# Substitutions in a nanobody modelled against a Pseudonocardia DUF4333 domain-containing protein

The nanobody covered a surface made of an exposed strand, one face of a helix and the loop leading into that helix. Its third complementarity-determining region (CDR3) lay along the strand, paired with it through backbone hydrogen bonds. The target was a DUF4333 domain-containing protein from Pseudonocardia, and the sequence used may represent only one domain of it. All structures were computed, and each verdict on binding was predicted from the modelled interface rather than measured.

Target sequence: MTTSHPRLRAALLLAGAAGLTLLTACGTSAPADAVEQQIVSQLGAATADCPDDLDGTVGAVLTCSATDATGSFDVTVTVTSLTGSDIAFDMERVS

Starting nanobody: QVQLVESGGGLVQAGGSLRLSCAASGFTFDVWRMEWYRQAPGKEREGVALADSNGHGTRYADSVKGRFTISRDNAKNTVYLQMNSLKPEDTAVYYCNVWVVPSPGRLTAYWGQGTQVTVSA

The two are predicted to dock like this:
């Protein structure tokens, strides 16, 4: 059941309204490309594509697509802690 | 040590132009997205423009689209903001920003000290 995944539609609303909705110094989101590089380096992916930036909020979830020699797979990225400008997160390949 | 140093700010008349530079060091510049933010007195800091690591993916705040252009020179570890058709409401301190990966499972933001832009009527 995919009813719990309206994130892409919500992101479209925000992106369509502002274009650059990544807000103030206190409302930070980490760039998608930084998360993508972590997926490549830590999960051994050849490529990674995250559709949105990673919200700097504990519990925020981002689902990215990735590839390796065996094909394509999804990666779930979850923010686990936030200390100042430092975001900690987990990455898990969806099985 | 990650360092970001902005320059190129100043006083300019409305309708004029300025080009800001952000010199970066202490990290692998060409793999990270670079962003410009600004903060006017009494307001929250807001995003202005961003450039993906290869320089082809750019995005702009609606208030500056068509007037500002972000670019980057990976050979010089420098990101630029060309500001044309400046308006008094563009008056702010402009900051560059980068997120980098200091260790597995971590992301850290770095900010420059900022450069003042003042647009007189």
């Amino acid at each position: 059941m995919t009813t719990s995944h309206p994130r892409l539609r919500a992101a479209l609303l925000l992106a369509g309204a502002a274009g650059l909705t990544l807000l103030t110094a206190c409302g930070t989101s980490a760039p998608a490309d930084a998360v993508e590089q972590q997926i490549v380096s830590q999960l051994g992916a050849a490529t990674a594509d995250c559709p949105d930036d990673l919200d700097g909020t504990v519990g925020a979830v981002l689902t990215c697509s990735a590839t390796d020699a065996t094909g394509s797979f999804d990666v779930t990225v979850t923010v686990t802690s936030l200390t100042g400008s430092d975001i900690a997160f987990d990455m898990e390949r969806v099985s | 040590q990650v360092q970001l140093v902005e320059s190129g700010g100043g006083l300019v008349q409305a309708g004029g132009s300025l080009r800001l530079s952000c010199a970066a060091s202490g990290f692998t510049f060409d793999v990270w997205r670079m962003e410009w933010y600004r903060q006017a007195p009494g307001k929250e800091r807001e995003g202005v423009a961003l450039a993906d690591s290869n320089g082809h993916g750019t995005r702009y705040a609606d208030s500056v689209k068509g007037r500002f252009t972000i670019s980057r020179d990976n050979a010089k570890n420098t990101v630029y903001l060309q500001m044309n058709s400046l308006k008094p409401e563009d008056t702010a301190v402009y900051y560059c920003n980068v997120w980098v990966v200091p260790s597995p499972g971590r992301l850290t933001a770095y900010w420059g000290q900022g450069t003042q832009v003042t647009v007189s009527a």

Residues were numbered sequentially along each chain, not by an antibody scheme. At the start, binder G105, L107 and A109 paired with the backbones of target F89, I87 and S85, respectively. Binder W99 rested against target S29, A30, P31 and I87, while binder R33 formed a salt bridge with target D53. Each trial made substitutions in the best nanobody so far, called the reference, and was compared with it.

## Trial 1: S53T and R106W

S53T in CDR2 and R106W in CDR3 were together predicted to be very harmful. Binder S53 had only grazed target D33, whereas R106 had formed a salt bridge with target D86 and lain against A88. The variant could not be placed reliably on the target. Loss of the charge pair was a possible cause, but the two substitutions were not separated.

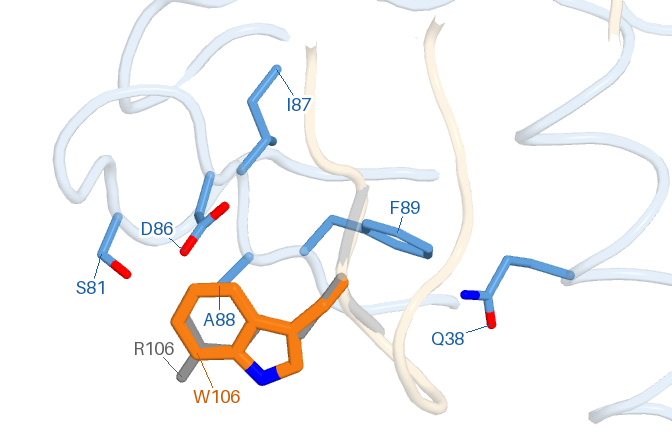
R106W near target Q38, D86 and A88, with the old side chain in gray, the new one in orange and target residues in blue. Each close-up shows one of several predicted models, with close polar atoms joined by dashes; the text counts only contacts that most of the models share.

## Trial 2: G105L and A109Y

The CDR3 substitutions G105L and A109Y gave a large predicted gain, and the variant became the reference. Both positions kept their backbone pairing with the target. L105 added nonpolar contact with target F89 and M91, where glycine had offered no side chain, and Y109 reached target A25, T28 and S85.

The nanobody also shifted, so that its Y37 and N97 hydrogen-bonded to target T28, while its V31 and W32 lost contact with target Q37. Larger side chains probably helped by covering surface on which the paired backbone already held them, although neither substitution could be credited alone.

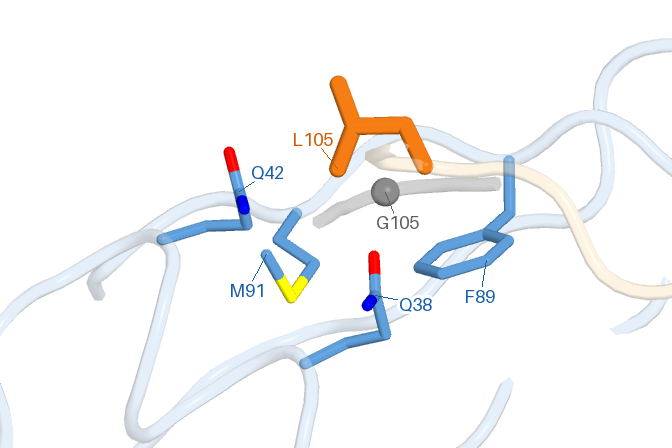
G105L beside target Q38, Q42, F89 and M91.

## Trial 3: L105I and L107F

L105I with L107F was predicted to weaken binding greatly. In the reference, both leucines had paired with the target strand and leaned on target F89. No dependable model of the new complex emerged. Isoleucine branches closer to the backbone and phenylalanine is bulkier, so a mismatch of shape was plausible even though both positions stayed hydrophobic.

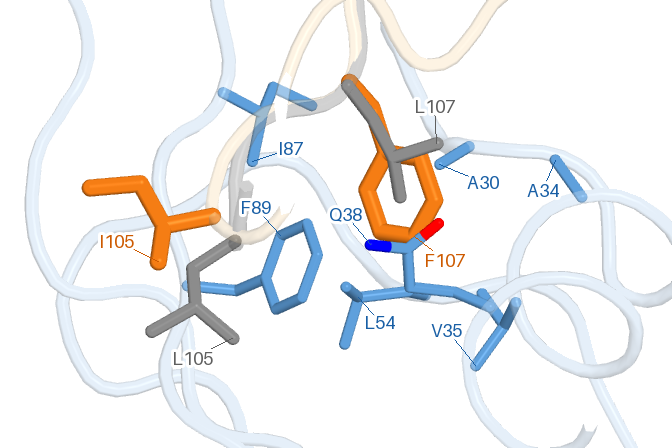
L105I and L107F among target A30, A34, Q38, I87 and F89.

## Trial 4: T108P and Y109A

Combining T108P with Y109A produced a much poorer predicted binder. Binder T108 had hydrogen-bonded to target S85, and Y109 had covered target A25, T28 and S85. The variant's position was uncertain. Alanine removed the aromatic ring, and proline, which restricts the backbone and lacks an amide hydrogen, may have distorted the paired segment.

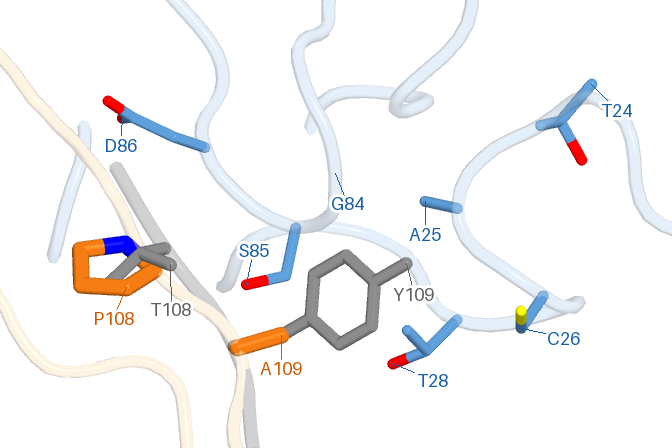
T108P and Y109A, overlaid on the reference pose, near target A25, T28, S85 and D86.

## Trial 5: R106K and Y109K

R106K and Y109K led to a large predicted loss. K106 retained the salt bridge to target D86 but not the contact with A88. K109 kept its backbone pairing with target S85 and hydrogen-bonded to the backbone of G27, but lost the tyrosine's packing against A25, T28 and S85. Binder Y37 and N97 also let go of target T28. Preserving the charge pair was therefore not enough, and the looser hold on the target loop was a likely contributor.

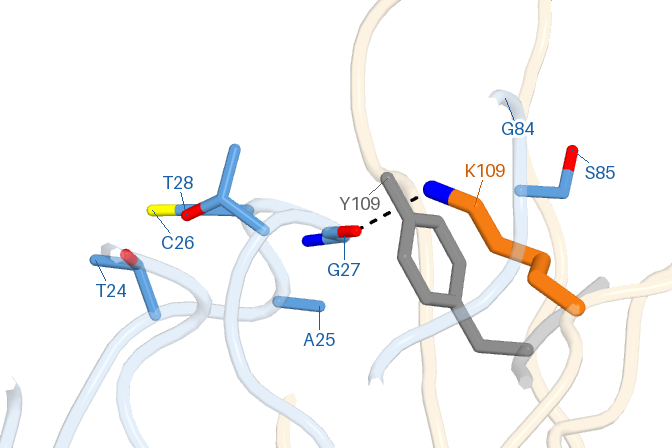
Y109K beside target A25, G27, T28 and S85.

## Trial 6: R106P and Y109R

The pair R106P and Y109R was predicted to be strongly harmful. It removed the side chain that had bridged to target D86 and the ring that had lain on target A25 and T28. New contacts could not be assigned with confidence. Proline may also have strained the CDR3 backbone between the paired residues L105 and L107.

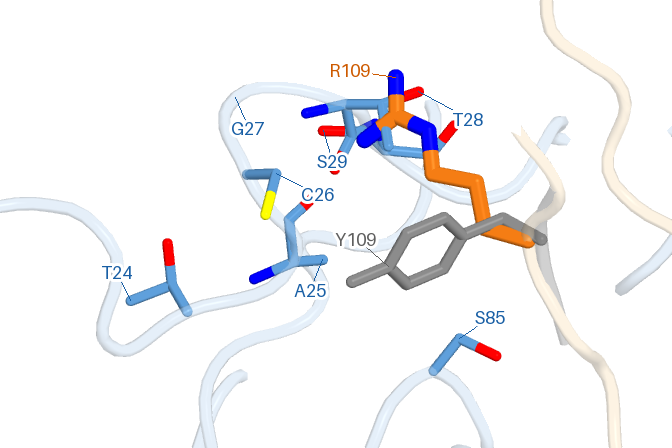
Y109R, overlaid on the reference pose, near target A25, G27, T28 and S85.

## Trial 7: R106E and Y109G

With R106E and Y109G, binding was predicted to weaken sharply. The model did not settle on a bound arrangement. Glutamate would have put a negative charge near target D86, the arginine's former partner, and glycine left nothing to cover target A25 and T28. Either change could have contributed.

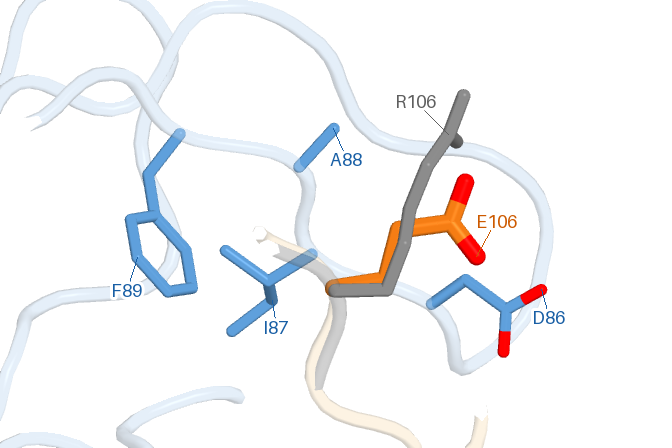
R106E beside target D86, I87, A88 and F89.

## Trial 8: R106Q and Y109W

R106Q together with Y109W made a far poorer predicted binder. Glutamine could not reproduce the salt bridge to target D86, and tryptophan put a larger ring where tyrosine had met target A25, T28 and S85. Without a trustworthy complex, it remained unclear whether lost charge, added bulk or both were responsible.

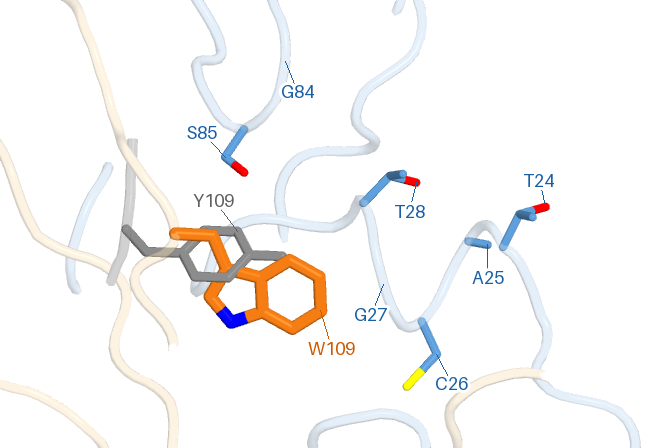
Y109W near target A25, C26, T28 and S85.

## Trial 9: R106H and T108R

R106H and T108R were predicted to be helpful, and both were carried into the new reference. H106 replaced the salt bridge to target D86 with a hydrogen bond and sat against D86 and A88. R108 gave up the threonine's hydrogen bonds to target S85, but lay along S85 and D86 and formed its own salt bridge with D86.

The positive charge had in effect moved two residues along, to a side chain pointing the same way in the extended chain. Arginine at 106 was thus dispensable in this setting, perhaps because target D86 was now engaged from both positions.

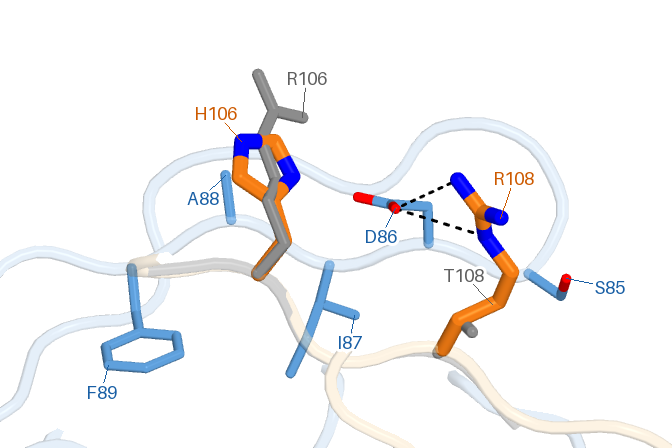
R106H and T108R alongside target S85, D86 and A88.

## Trial 10: W99Y and Y109L

W99Y with Y109L resulted in a predicted loss. Y99 kept much of the tryptophan's footprint, including the hydrogen bond to target T28, but lost contact with A25 and the bond to the S29 backbone. L109 still touched target T28 and paired with S85, but did not reach A25. The nanobody shifted, breaking the hydrogen bonds from its Y37 and N97 to target T28 and from its H106 to target D86. The smaller side chains appeared to cover the loop less completely.

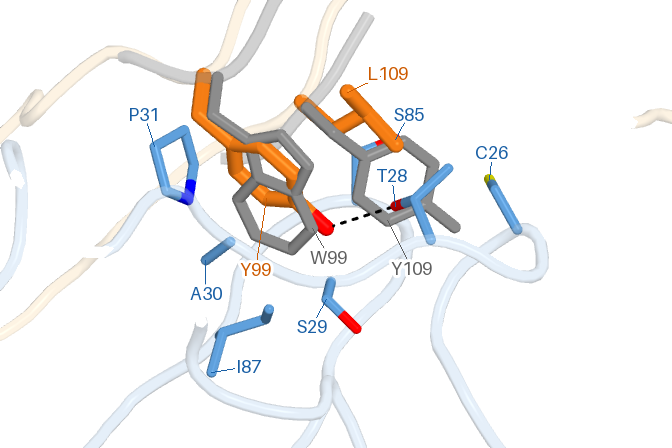
W99Y and Y109L near target T28, S29, P31, S85 and I87.

## Trial 11: S103H and L105I

S103H and L105I were predicted to weaken binding substantially. Binder S103 had made only marginal contact with target Q38, while L105 had nestled against target F89 and M91. The variant had no reliable placement. L105I was the more suspect change because it replaced the more involved residue, but an effect of histidine was not excluded.

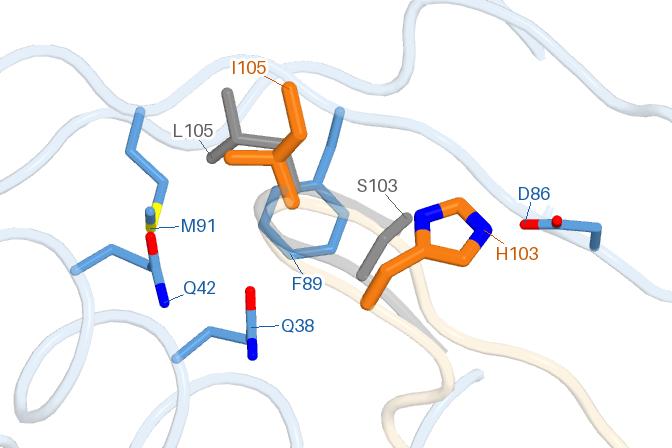
S103H and L105I near target Q38, Q42, F89 and M91.

## Trial 12: P104Q and L105I

A large predicted loss followed P104Q with L105I. Binder P104 had only brushed target Q38 and Q42, although its rigid ring may have helped to position L105 against target F89. The new contacts were undetermined. The recurrence of L105I among poorer predicted binders suggested, without proving, that isoleucine fitted this position badly.

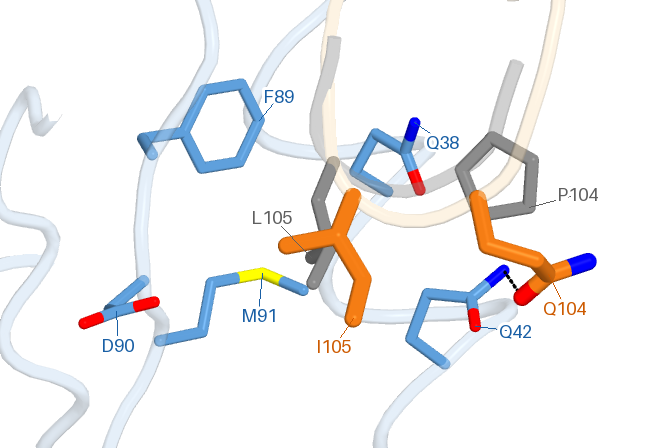
P104Q and L105I beside target Q38, Q42, F89 and M91.

## Trial 13: L107E and Y109F

L107E combined with Y109F was predicted to be very harmful. Binder L107 had occupied a nonpolar patch formed by target A30, I87 and F89, where a carboxylate would be costly to bury. Y109F removed only a hydroxyl from the ring lying near target T28. Chemistry thus pointed to glutamate as the likelier cause, though the modelled complex was too uncertain to confirm it.

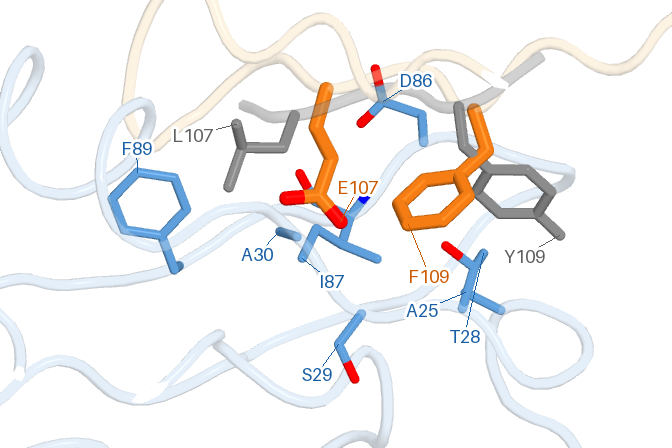
L107E and Y109F, overlaid on the reference pose, near target T28, A30, I87 and F89.

## Trial 14: W99Q and L107W

The variant carrying W99Q and L107W was a much poorer predicted binder. Binder W99 had spanned target A25, T28 to P31 and I87, with L107 also touching A30 and I87. No convincing bound arrangement was found. Glutamine probably could not replace that broad ring, and tryptophan at 107 may have been too large for the leucine's space.

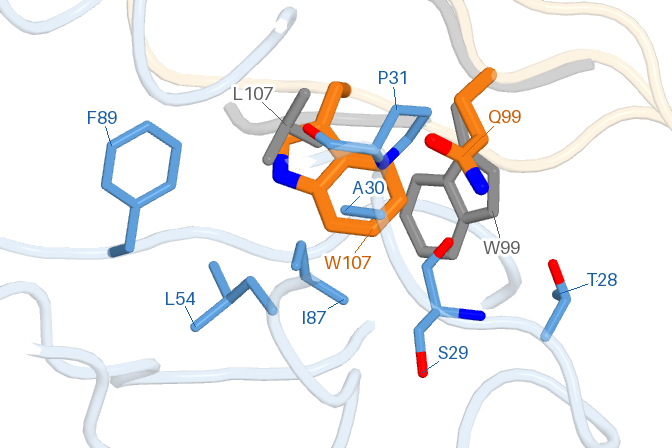
W99Q and L107W among target T28, A30, P31, I87 and F89.

## Trial 15: S53P and V101S

S53P in CDR2 and V101S in CDR3 were predicted to strengthen binding, and this variant became the reference. Binder S53 had lacked a steady contact, whereas P53 rested against target D33. S101 exchanged the valine's packing against target Q38 for a hydrogen bond, a reasonable match for that polar amide.

Elsewhere, binder W32 regained target Q37 and binder L105 met target Q42. Less favorably, binder L107 and W111 lost contact with target A30 and C26, respectively, and binder E35 came near the similarly charged target D53. Better engagement of the helix may have outweighed these costs, but the share of each substitution was unknown.

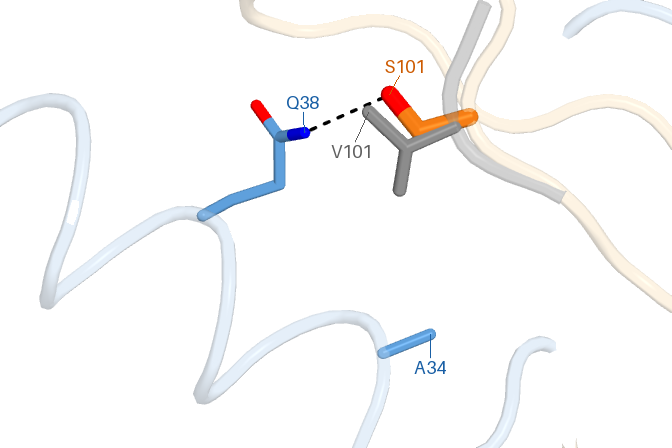
V101S beside target A34 and Q38.

## Trial 16: P102A and H106F

P102A and H106F brought a large predicted loss. Binder P102 had scarcely reached target D86, while H106 had hydrogen-bonded to it. The variant could not be positioned with confidence. Phenylalanine kept a ring but had no polar group for the carboxylate, and removing proline may have loosened CDR3.

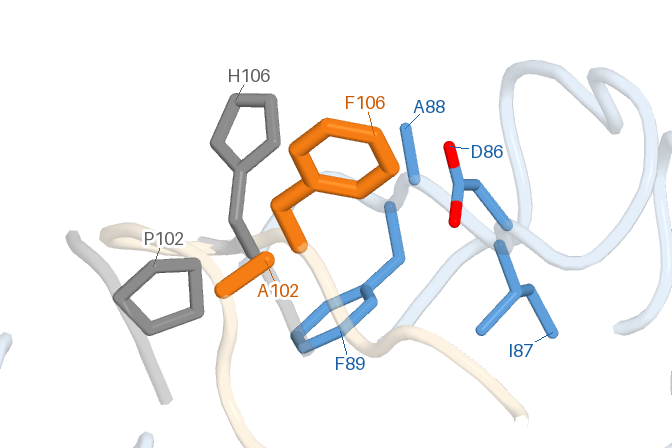
P102A and H106F near target D86, I87, A88 and F89.

## Trial 17: N97K and L105I

N97K with L105I, both in CDR3, was predicted to weaken binding greatly. K97 only skimmed target T28, to which asparagine had hydrogen-bonded. I105 kept the backbone pairing with target F89, but lost the leucine's packing against Q42 and F89 and its backbone bond to Q38. The nanobody shifted, and its Y37 also left target T28. Since both substituted positions lost contacts, either could have driven the result.

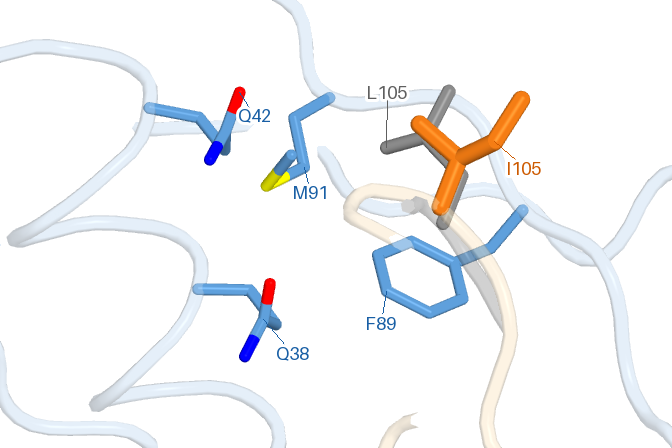
L105I beside target Q38, Q42, F89 and M91.

## Trial 18: N97D and L105R

N97D and L105R were predicted to be harmful. D97 made no lasting target contact, and binder Y37 again parted from target T28 as the nanobody shifted. R105 lost the packing against target Q42 and F89, but kept the backbone bonds to Q38 and F89, lay against M91 and hydrogen-bonded to its backbone. Arginine, like leucine, is unbranched next to the backbone, which may partly explain why the predicted loss was smaller than in trial 17.

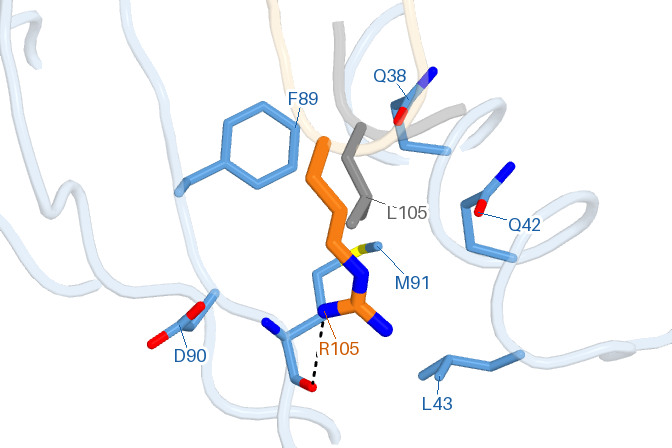
L105R near target Q38, Q42, F89 and M91.

## The design with S53P, V101S, G105L, R106H, T108R and A109Y

The best design overall came from trial 15 and included the substitutions retained in trials 2 and 9. It was a far better predicted binder than the starting nanobody, and its interface was modelled with confidence.

Final nanobody: QVQLVESGGGLVQAGGSLRLSCAASGFTFDVWRMEWYRQAPGKEREGVALADPNGHGTRYADSVKGRFTISRDNAKNTVYLQMNSLKPEDTAVYYCNVWVSPSPLHLRYYWGQGTQVTVSA

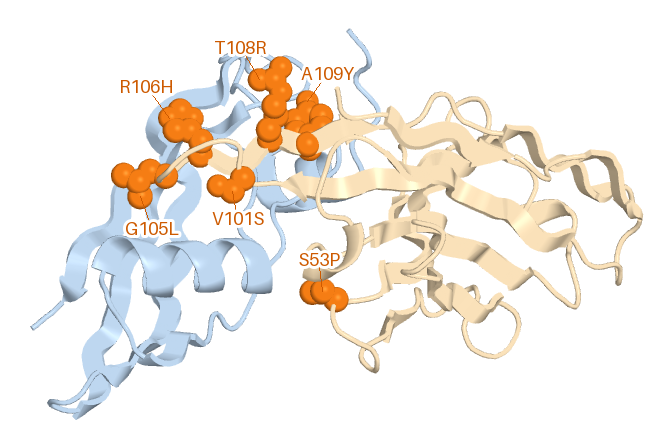
The whole final complex, with the target in pale blue, the binder in pale orange and the side chains that differ from the start as orange spheres.

## What the predictions favored against this target

The predictions favored a CDR3 whose positions 105, 107 and 109 paired with the backbones of target F89, I87 and S85. Leucine suited binder 105 and 107, around target F89. Tryptophan at binder 99 and tyrosine at 109 covered the target loop around T28, supported by hydrogen bonds from binder Y37 and N97. Target D86 was best served by hydrogen-bonding or positive side chains, here histidine at binder 106 and arginine at 108, although the latter's salt bridge was not seen in the final model. Along the helix, the preferred combination was proline at binder 53 against target D33 and serine at binder 101 bonded to target Q38.

Because substitutions came in pairs, the features to avoid were inferred rather than isolated. The predictions disfavored variants with isoleucine at binder 105, an aromatic or acidic residue at 107, proline at 106 or 108, a hydrophobic or acidic residue at 106, or a charge at 97. They also disfavored every variant that shrank binder W99 or replaced Y109.